# Nanobody designs against Marinomonas enamine/imine deaminase

The target was the enamine/imine deaminase from Marinomonas.

Target sequence: MLHSIETKLAPSESEICSQAIKSGSWVFLSGQIPLLVESNTLLDGSIEEQTAQVFRNLENIAKASGGSLSDVVKLTIYLKNMANLAEFNREMVKHFQDPLPARAVISVAALPMNAELEVEAIMMIADPAWALAVT

Starting nanobody (VHH), numbered sequentially rather than by an antibody scheme: QLQLVESGGGLVQPGGSLRLSCEASGFTFNIIADAWYRQAPGKQRELVAFITIWGEKKYADSVKGRFTISRDNAKNTVYLQMNSLRPEDTAIYYCAKARHLRGPLFELYWGKGTPVTVSS

A model of the two together, with the target as the first chain:
Amino acid sequence: MLHSIETKLAPSESEICSQAIKSGSWVFLSGQIPLLVESNTLLDGSIEEQTAQVFRNLENIAKASGGSLSDVVKLTIYLKNMANLAEFNREMVKHFQDPLPARAVISVAALPMNAELEVEAIMMIADPAWALAVT
Amino acid sequence: QLQLVESGGGLVQPGGSLRLSCEASGFTFNIIADAWYRQAPGKQRELVAFITIWGEKKYADSVKGRFTISRDNAKNTVYLQMNSLRPEDTAIYYCAKARHLRGPLFELYWGKGTPVTVSS
């Protein structure tokens, strides 16, 4: 069964896509740009500050799914400018513990709202239907 | 520290109804489901019903159509509405919460139980 994940603590485009979809143990998080929830505008700041905002958005969605960023197994990172990778990496590592998620980094021509970066994630969490049945 | 307290049990005649409540105090992060279990004398504990944080509900075959699980997040309380009770429903009823740890790992927190007796 598919469950749509929703939280007011992260940016939403509910008419177009879900913030995340849960299927069994897998959670697929929608790509996040450094949007501020209240203003619905991009954070104006350094690449590190923008990266922190993206991970705040992802963390809030992860918590709504019953997990956290520690449950992320795969990241895909889209950068308008690969020169920003070092700055991105310095902030990213602050949000994860070993084992680090698998990842890909891709340079792109454009992102929504002319953002400098976007990150999508896949998580794995316990499936309560199975877990409760075997107890 | 999370504590779970059941209430609403008691003695009831066959065909009667009871509503069990499970009130949580204290907090922990990452609760992904609430459940009711029961254990009759001399029997193993069995799952009766559960509700996930996403609202999915499931019931044991023996209680489908008679029991309803629900949750009031504002009160940190989970309910089990038990209708058309039968002598076979006699048991100690336990609430439980499933806490997600990491990946597929979880743990259960248990209440102390509330007895339900269904007899003429």
């Amino acid at each position: 069964m598919l469950h749509s994940i929703e939280t007011k603590l992260a940016p939403s485009e509910s008419e177009i896509c879900s913030q995340a979809i849960k299927s069994g143990s897998w959670v697929f998080l929608s790509g996040q740009i450094p949007l501020l929830v209240e203003s619905n505008t991009l954070l104006d700041g350094s690449i590190e500050e923008q990266t922190a905002q993206v991970f705040r958005n992802l963390e809030n969605i992860a918590k709504a799914s019953g997990g956290s960023l520690s449950d992320v197994v795969k990241l895909t990172i889209y950068l308008k400018n690969m020169a920003n990778l070092a700055e991105f990496n310095r902030e990213m590592v602050k949000h994860f513990q070993d084992p680090l998620p698998a990842r890909a980094v891709i340079s792109v021509a454009a992102l929504p709202m002319n953002a400098e970066l976007e990150v999508e994630a896949i998580m794995m969490i316990a499936d309560p239907a199975w877990a409760l049945a075997v107890t | 520290q999370l504590q779970l307290v059941e209430s609403g049990g008691g003695l009831v005649q066959p065909g009667g109804s009871l509503r069990l409540s499970c009130e949580a105090s204290g907090f922990t992060f990452n609760i992904i489901a609430d459940a009711w279990y029961r254990q009759a004398p001399g029997k193993q504990r069995e799952l009766v019903a559960f509700i996930t944080i996403w609202g999915e509900k499931k019931y044991a075959d023996s209680v489908k159509g008679r029991f309803t699980i629900s949750r009031d997040n504002a009160k940190n309380t989970v309910y089990l509405q038990m209708n058309s009770l039968r002598p076979e429903d006699t048991a100690i009823y336990y609430c439980a919460k499933a806490r997600h740890l990491r990946g597929p790992l979880f743990e259960l927190y248990w209440g102390k139980g509330t007895p339900v007796t269904v007899s003429s």

All structures and binding effects described here were computed, not measured.

## Design 1: I32W, F50K, T52L, W54Y

The I32W, F50K, T52L and W54Y variant was predicted to bind more weakly than the starting nanobody, which remained the template for further replacements.

Originally, binder I32 in CDR1 lay against target A126. In CDR2, F50 covered target A129 and L132, T52 met target P128, and W54 spanned target H3, I5, K22, S65, I125 and P128. The variant could not be placed reliably, so its contacts were unknown. A charged lysine and a smaller ring at 54 may have suited this largely nonpolar patch poorly.

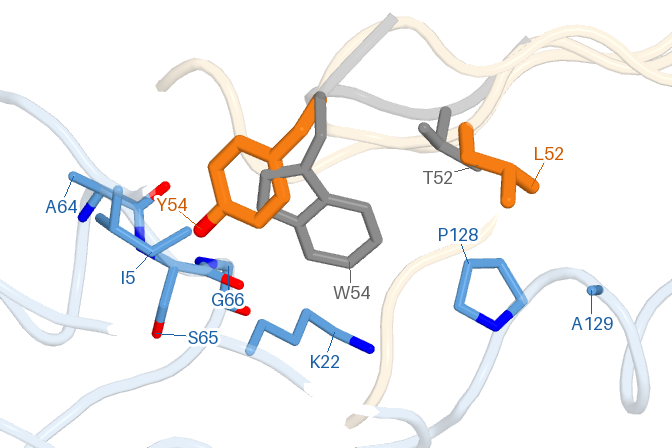
W54Y and T52L overlaid on the template's pose near target K22, S65 and P128, with old side chains gray, new ones orange and target residues blue. Only one of the repeated predictions is pictured each time, with dashes for its possible hydrogen bonds; the text goes by what most predictions agree on, which may be fewer bonds.

## Design 2: H100N, G103F

The likely effect of H100N and G103F, both in CDR3, was stronger predicted binding, and this design became the template.

Like the histidine, binder N100 hydrogen-bonded to target D71 and the A126 backbone. Binder F103 gave up the glycine's backbone hydrogen bonds to those residues and instead packed against target S25, M124 and I125. Binder R102 also gained a hydrogen bond to the target P99 backbone. Burying the new ring plausibly outweighed the lost bonds, though neither replacement was tested alone.

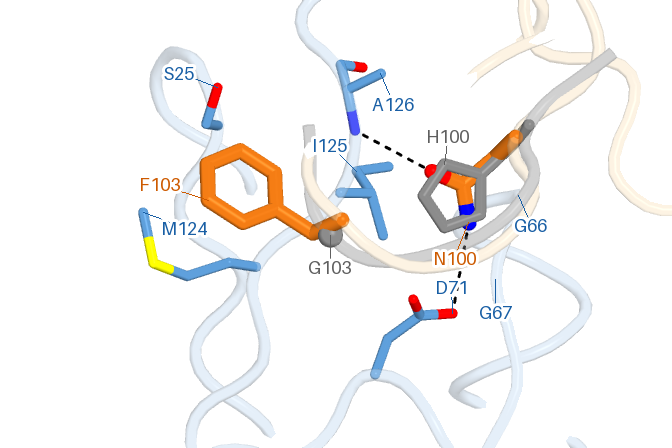
H100N and G103F beside target S25, D71, M124, I125 and A126.

## Design 3: W54I, R102I

For W54I with R102I, modelled binding deteriorated relative to the template, which was kept.

Of the broad target surface under binder W54, isoleucine reached only H3. In CDR3, R102 had hydrogen-bonded to the backbones of target S70, D98 and P99, whereas I102, with no side-chain donors, made no lasting contact. Either loss could have outweighed a new contact between binder I53 and target G66.

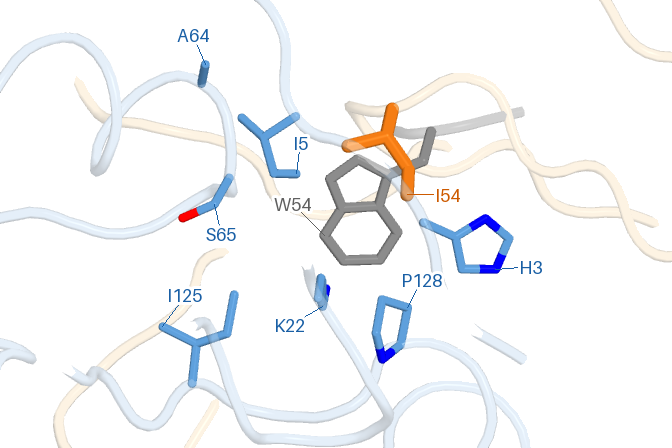
W54I among target H3, I5, K22, S65, I125 and P128.

## Design 4: I32L, F103R

Predicted affinity after I32L and F103R was greatly reduced, and neither was carried forward.

In the template, binder I32 rested on target G66, A126 and P128, and binder F103 on target S25, M124 and I125. No dependable pose emerged for the variant. Arginine may have been costly to bury against methionine and isoleucine, and leucine's different branching may also have spoiled the fit at 32.

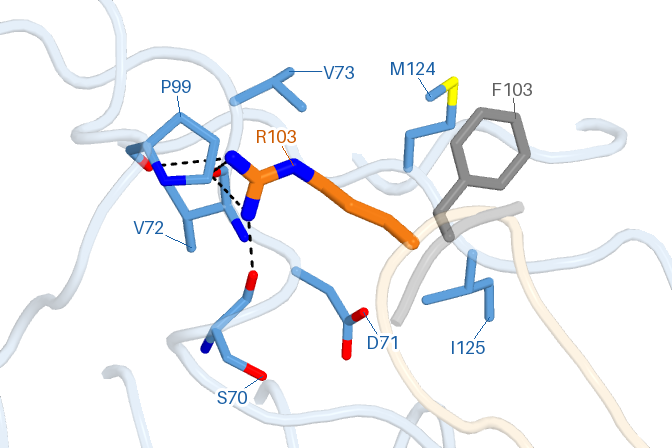
F103R near target S70, D71, M124 and I125.

## Design 5: K58N, A98L

When K58N and A98L were introduced, computed binding improved, and both entered the template.

Binder A98 in CDR3 had only grazed target L132. The longer leucine reached P128, A131 and L132 on the target's C-terminal helix, probably filling a hydrophobic gap. Binder position 58 in CDR2 made no stable contact before or after, so A98L seemed the likelier cause, although it was not isolated.

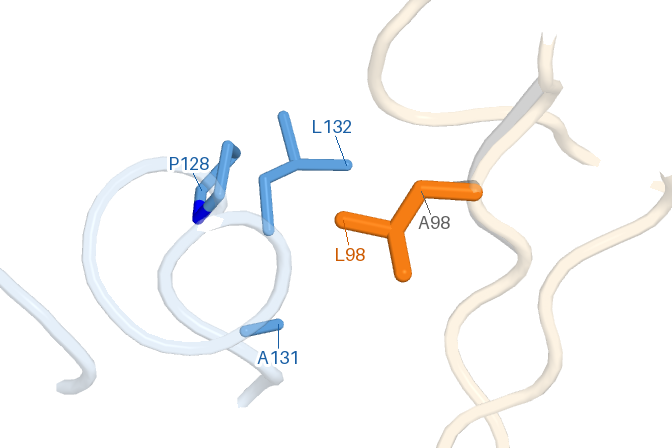
A98L facing target P128, A131 and L132.

## Design 6: L101Y, L108Y

Upon L101Y and L108Y in CDR3, the complex was predicted to form less readily, so the template stood.

Binder L108 had touched target T135. Tyrosine added packing on target A131 and L132 and a hydrogen bond to the A131 backbone. Binder position 101 lost its marginal contact with target D71, and binder R102 stopped packing against target P99. With so much apparently gained, the contacts did not readily explain the result.

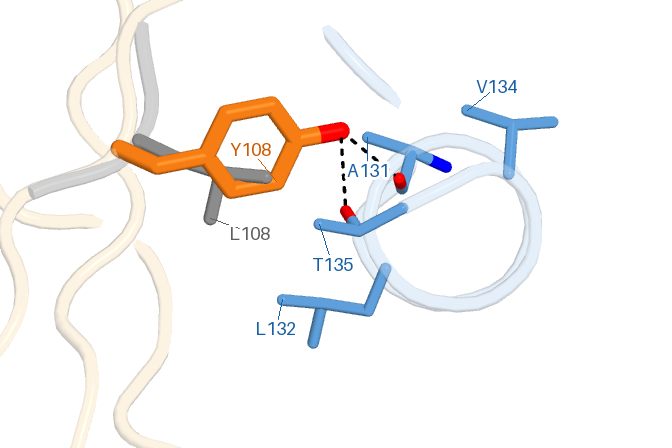
L108Y alongside target A131, L132, V134 and T135.

## Design 7: A35L, I53Y, W54Q, L98R

The A35L, I53Y, W54Q and L98R variant was expected to bind far more weakly than the template and was dropped.

Binder A35 in CDR1 and L98 had both met target L132, while binder I53 had brushed target A64 and G66. The new pose was too uncertain to interpret. Possible causes included crowding at 35, a charge against the nonpolar helix at 98, and loss of the broad W54 ring.

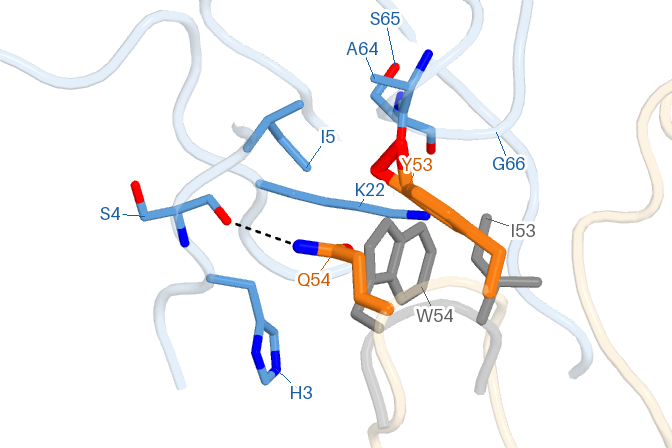
W54Q and I53Y near target H3, K22, A64, S65 and G66.

## Design 8: L98A, F103G

The predicted effect of L98A and F103G, both returns to starting residues, was weaker binding. The template was unchanged.

Binder A98 scarcely reached target L132 and left P128 and A131 untouched. Binder G103 regained a backbone hydrogen bond to target D71 but lacked the ring's packing on S25, M124 and I125. This supported the value of hydrophobic bulk at one or both positions.

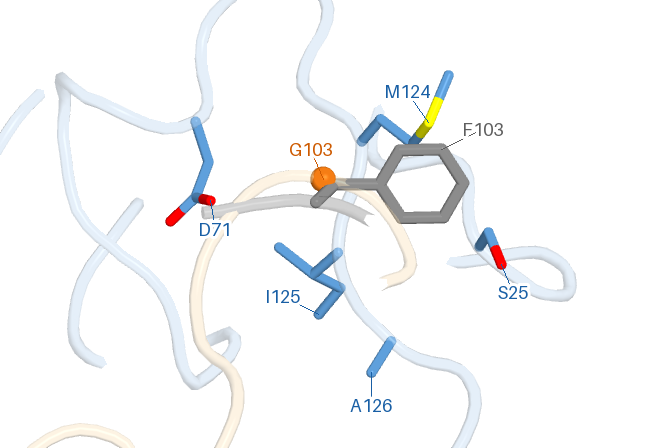
F103G beside target S25, D71, M124 and I125.

## Design 9: I32F, F50P, F103W, F106I

For I32F, F50P, F103W and F106I, computed binding deteriorated sharply, and the template was retained.

Each replaced residue had packed on the target, including F106 in CDR3 against target W130 and A131. The variant had no trustworthy pose. Proline may have distorted the binder strand at 50, and the larger side chains at 32 and 103 may have lacked room.

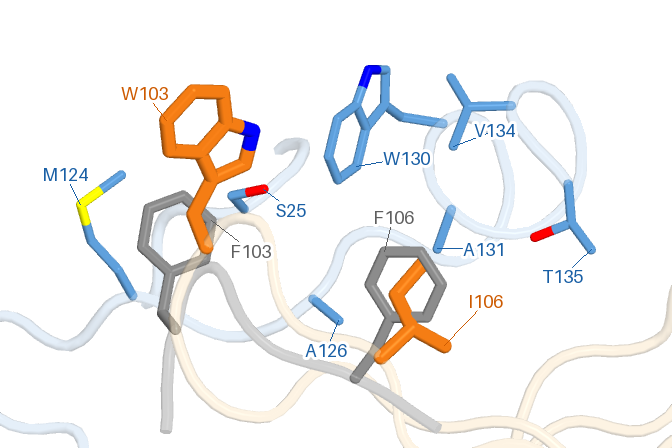
F103W and F106I overlaid on the template's pose near target S25, M124, W130 and A131.

## Design 10: F50T, N100E

Modelled affinity after F50T and N100E was reduced, and neither was kept.

The smaller binder T50 still touched target L132 but no longer A129. Binder E100 kept the hydrogen bond to the target A126 backbone, but lost the one to D71 and put a negative charge beside that aspartate. Repulsion and thinner packing could both have contributed.

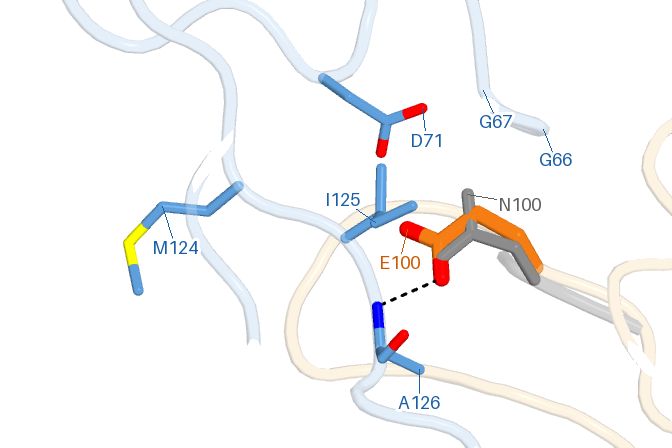
N100E next to target D71, I125 and A126.

## Design 11: E56Q, L98V, R102A, F106W

When E56Q, L98V, R102A and F106W were introduced, predicted binding weakened, leaving the template in place.

The shorter binder V98 reached only target L132, and binder A102 lost the arginine's hydrogen bonds to the target backbone. Binder W106 kept target A131 and exchanged W130 for A126 and V134. Binder position 56 in CDR2 had little contact either way. Shortening 98 and 102 seemed the most plausible cost.

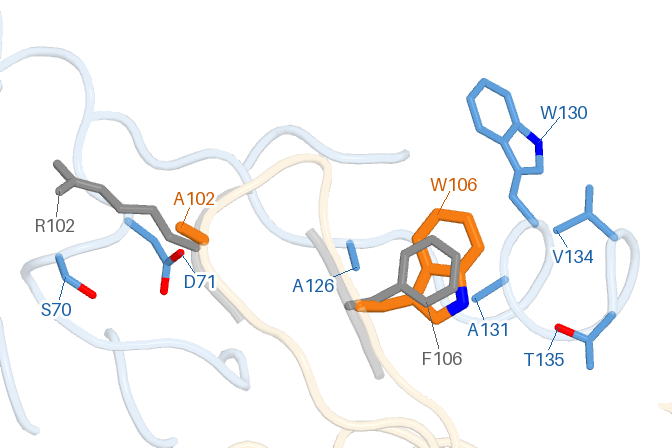
F106W and R102A with target S70, D71, A126, W130, A131 and V134.

## Design 12: A35W, L98V

Upon A35W and L98V, the complex was predicted to form much less readily, and the design was discarded.

Binder W35 still met target L132, but V98 made no consistent contact, and binder W110 came away from target T135. Because valine had reached target L132 in design 11, the bulky W35 may have pushed the helix out of place.

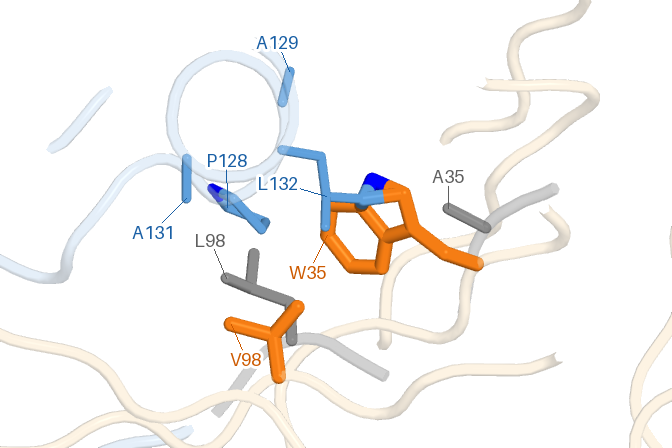
A35W and L98V around target P128, A129, A131 and L132.

## Design 13: N100E, F103T

The N100E and F103T variant was expected to bind more weakly than the template and was not adopted.

Binder E100 again brought a like charge close to target D71. Binder T103 hydrogen-bonded to target D71 and the M124 backbone, but lost the ring's contacts with S25 and I125. The added polar bonds apparently could not offset the repulsion and lost packing.

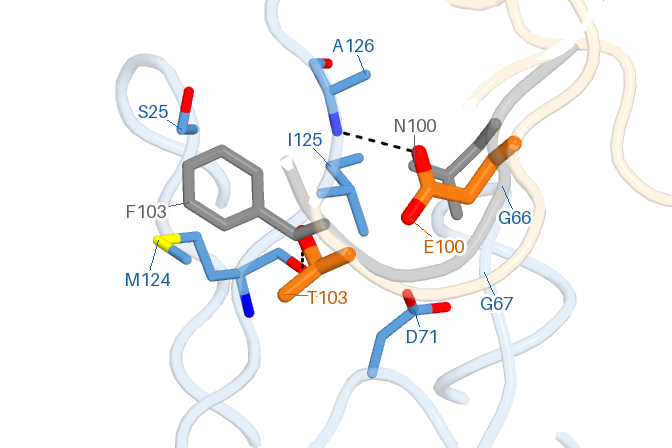
N100E and F103T near target S25, D71, M124 and I125.

## Design 14: T52M, R102I

The computed effect of T52M and R102I was much weaker binding, so the template stayed.

Binder M52 lay on target P128 as threonine had, although binder A33 lost its contact there. Binder I102 again lacked the hydrogen bonds to target S70, D98 and P99. That loss was the clearest candidate, but methionine's extra length may have added strain.

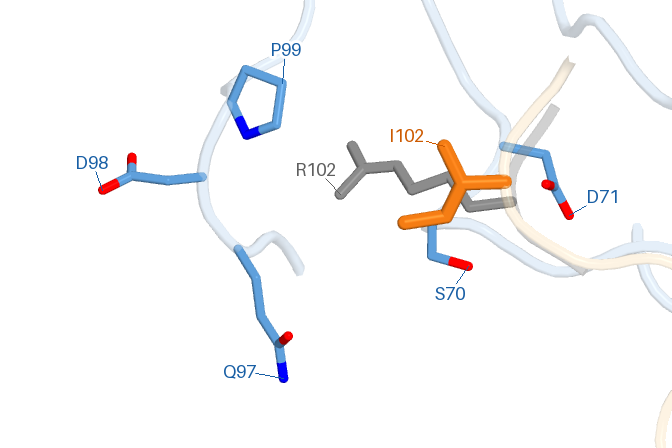
R102I opposite target S70, D71, D98 and P99.

## Design 15: I53L, L98K

For I53L with L98K, predicted binding deteriorated greatly, and both were dropped.

Binder position 53 remained peripheral. Binder K98 hydrogen-bonded to the target D127 backbone but abandoned leucine's packing on P128, A131 and L132, and binder Y37 stopped packing on target L132. The bond probably did not repay the cost of placing a charge in this hydrophobic site.

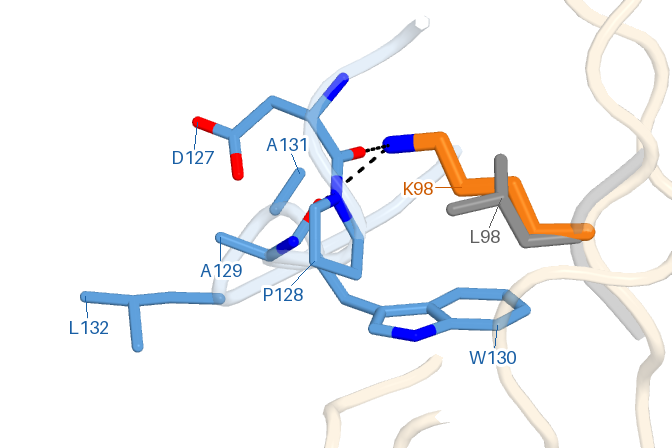
L98K beside target D127, P128, A131 and L132.

## Design 16: F29S, T52S, K57I, L105N

Predicted affinity after F29S, T52S, K57I and L105N was improved, and this design became the template.

Binder positions 29 (CDR1), 57 (CDR2) and 105 (CDR3) had no persistent target contact before or after. The smaller binder S52 only skimmed target P128, which binder F50 now reached. However, binder W54 lost target I5, and binder E56 approached the like-charged target D127. These mixed changes left the improvement unexplained.

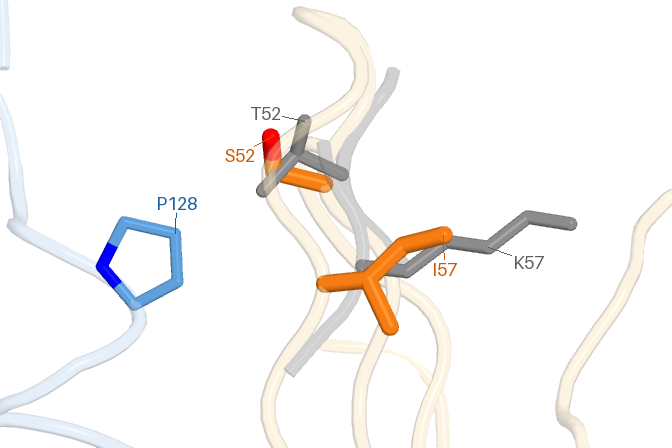
T52S and K57I with target P128.

## What the predictions favored

Design 16 was the best overall, with far stronger predicted binding than the start and a confidently modelled interface. It carried F29S, T52S, K57I, K58N, A98L, H100N, G103F and L105N.

Final sequence: QLQLVESGGGLVQPGGSLRLSCEASGFTSNIIADAWYRQAPGKQRELVAFISIWGEINYADSVKGRFTISRDNAKNTVYLQMNSLRPEDTAIYYCAKLRNLRFPNFELYWGKGTPVTVSS

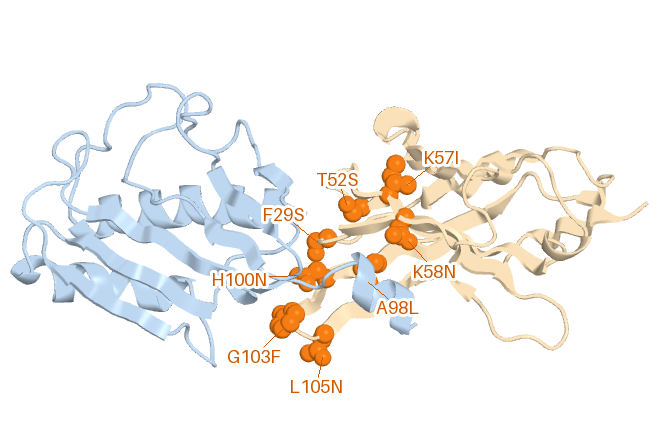
The final complex, with the target pale blue, the binder pale orange and side chains that differ from the start as orange spheres.

Replacements always came in groups, so preferences at single positions were inferences. The predictions favored a hydrophobic cradle for the target's C-terminal helix and tail: leucine at binder position 98 and a small alanine at 35, supported by I32, Y37, L47, F50, F106, L108 and W110. Beside it, they favored a broad tryptophan at 54 and phenylalanine at 103, both meeting target I125. The preferred polar anchors were a neutral asparagine at 100, facing target D71, and an arginine at 102, reaching the target backbone at S70, D98 and P99.

The changes to avoid were charged or shorter side chains at binder positions 98 and 103, bulk at 35, an acid at 100, and removal of F50, W54 or R102. New hydrogen bonds generally did not make up for lost hydrophobic packing.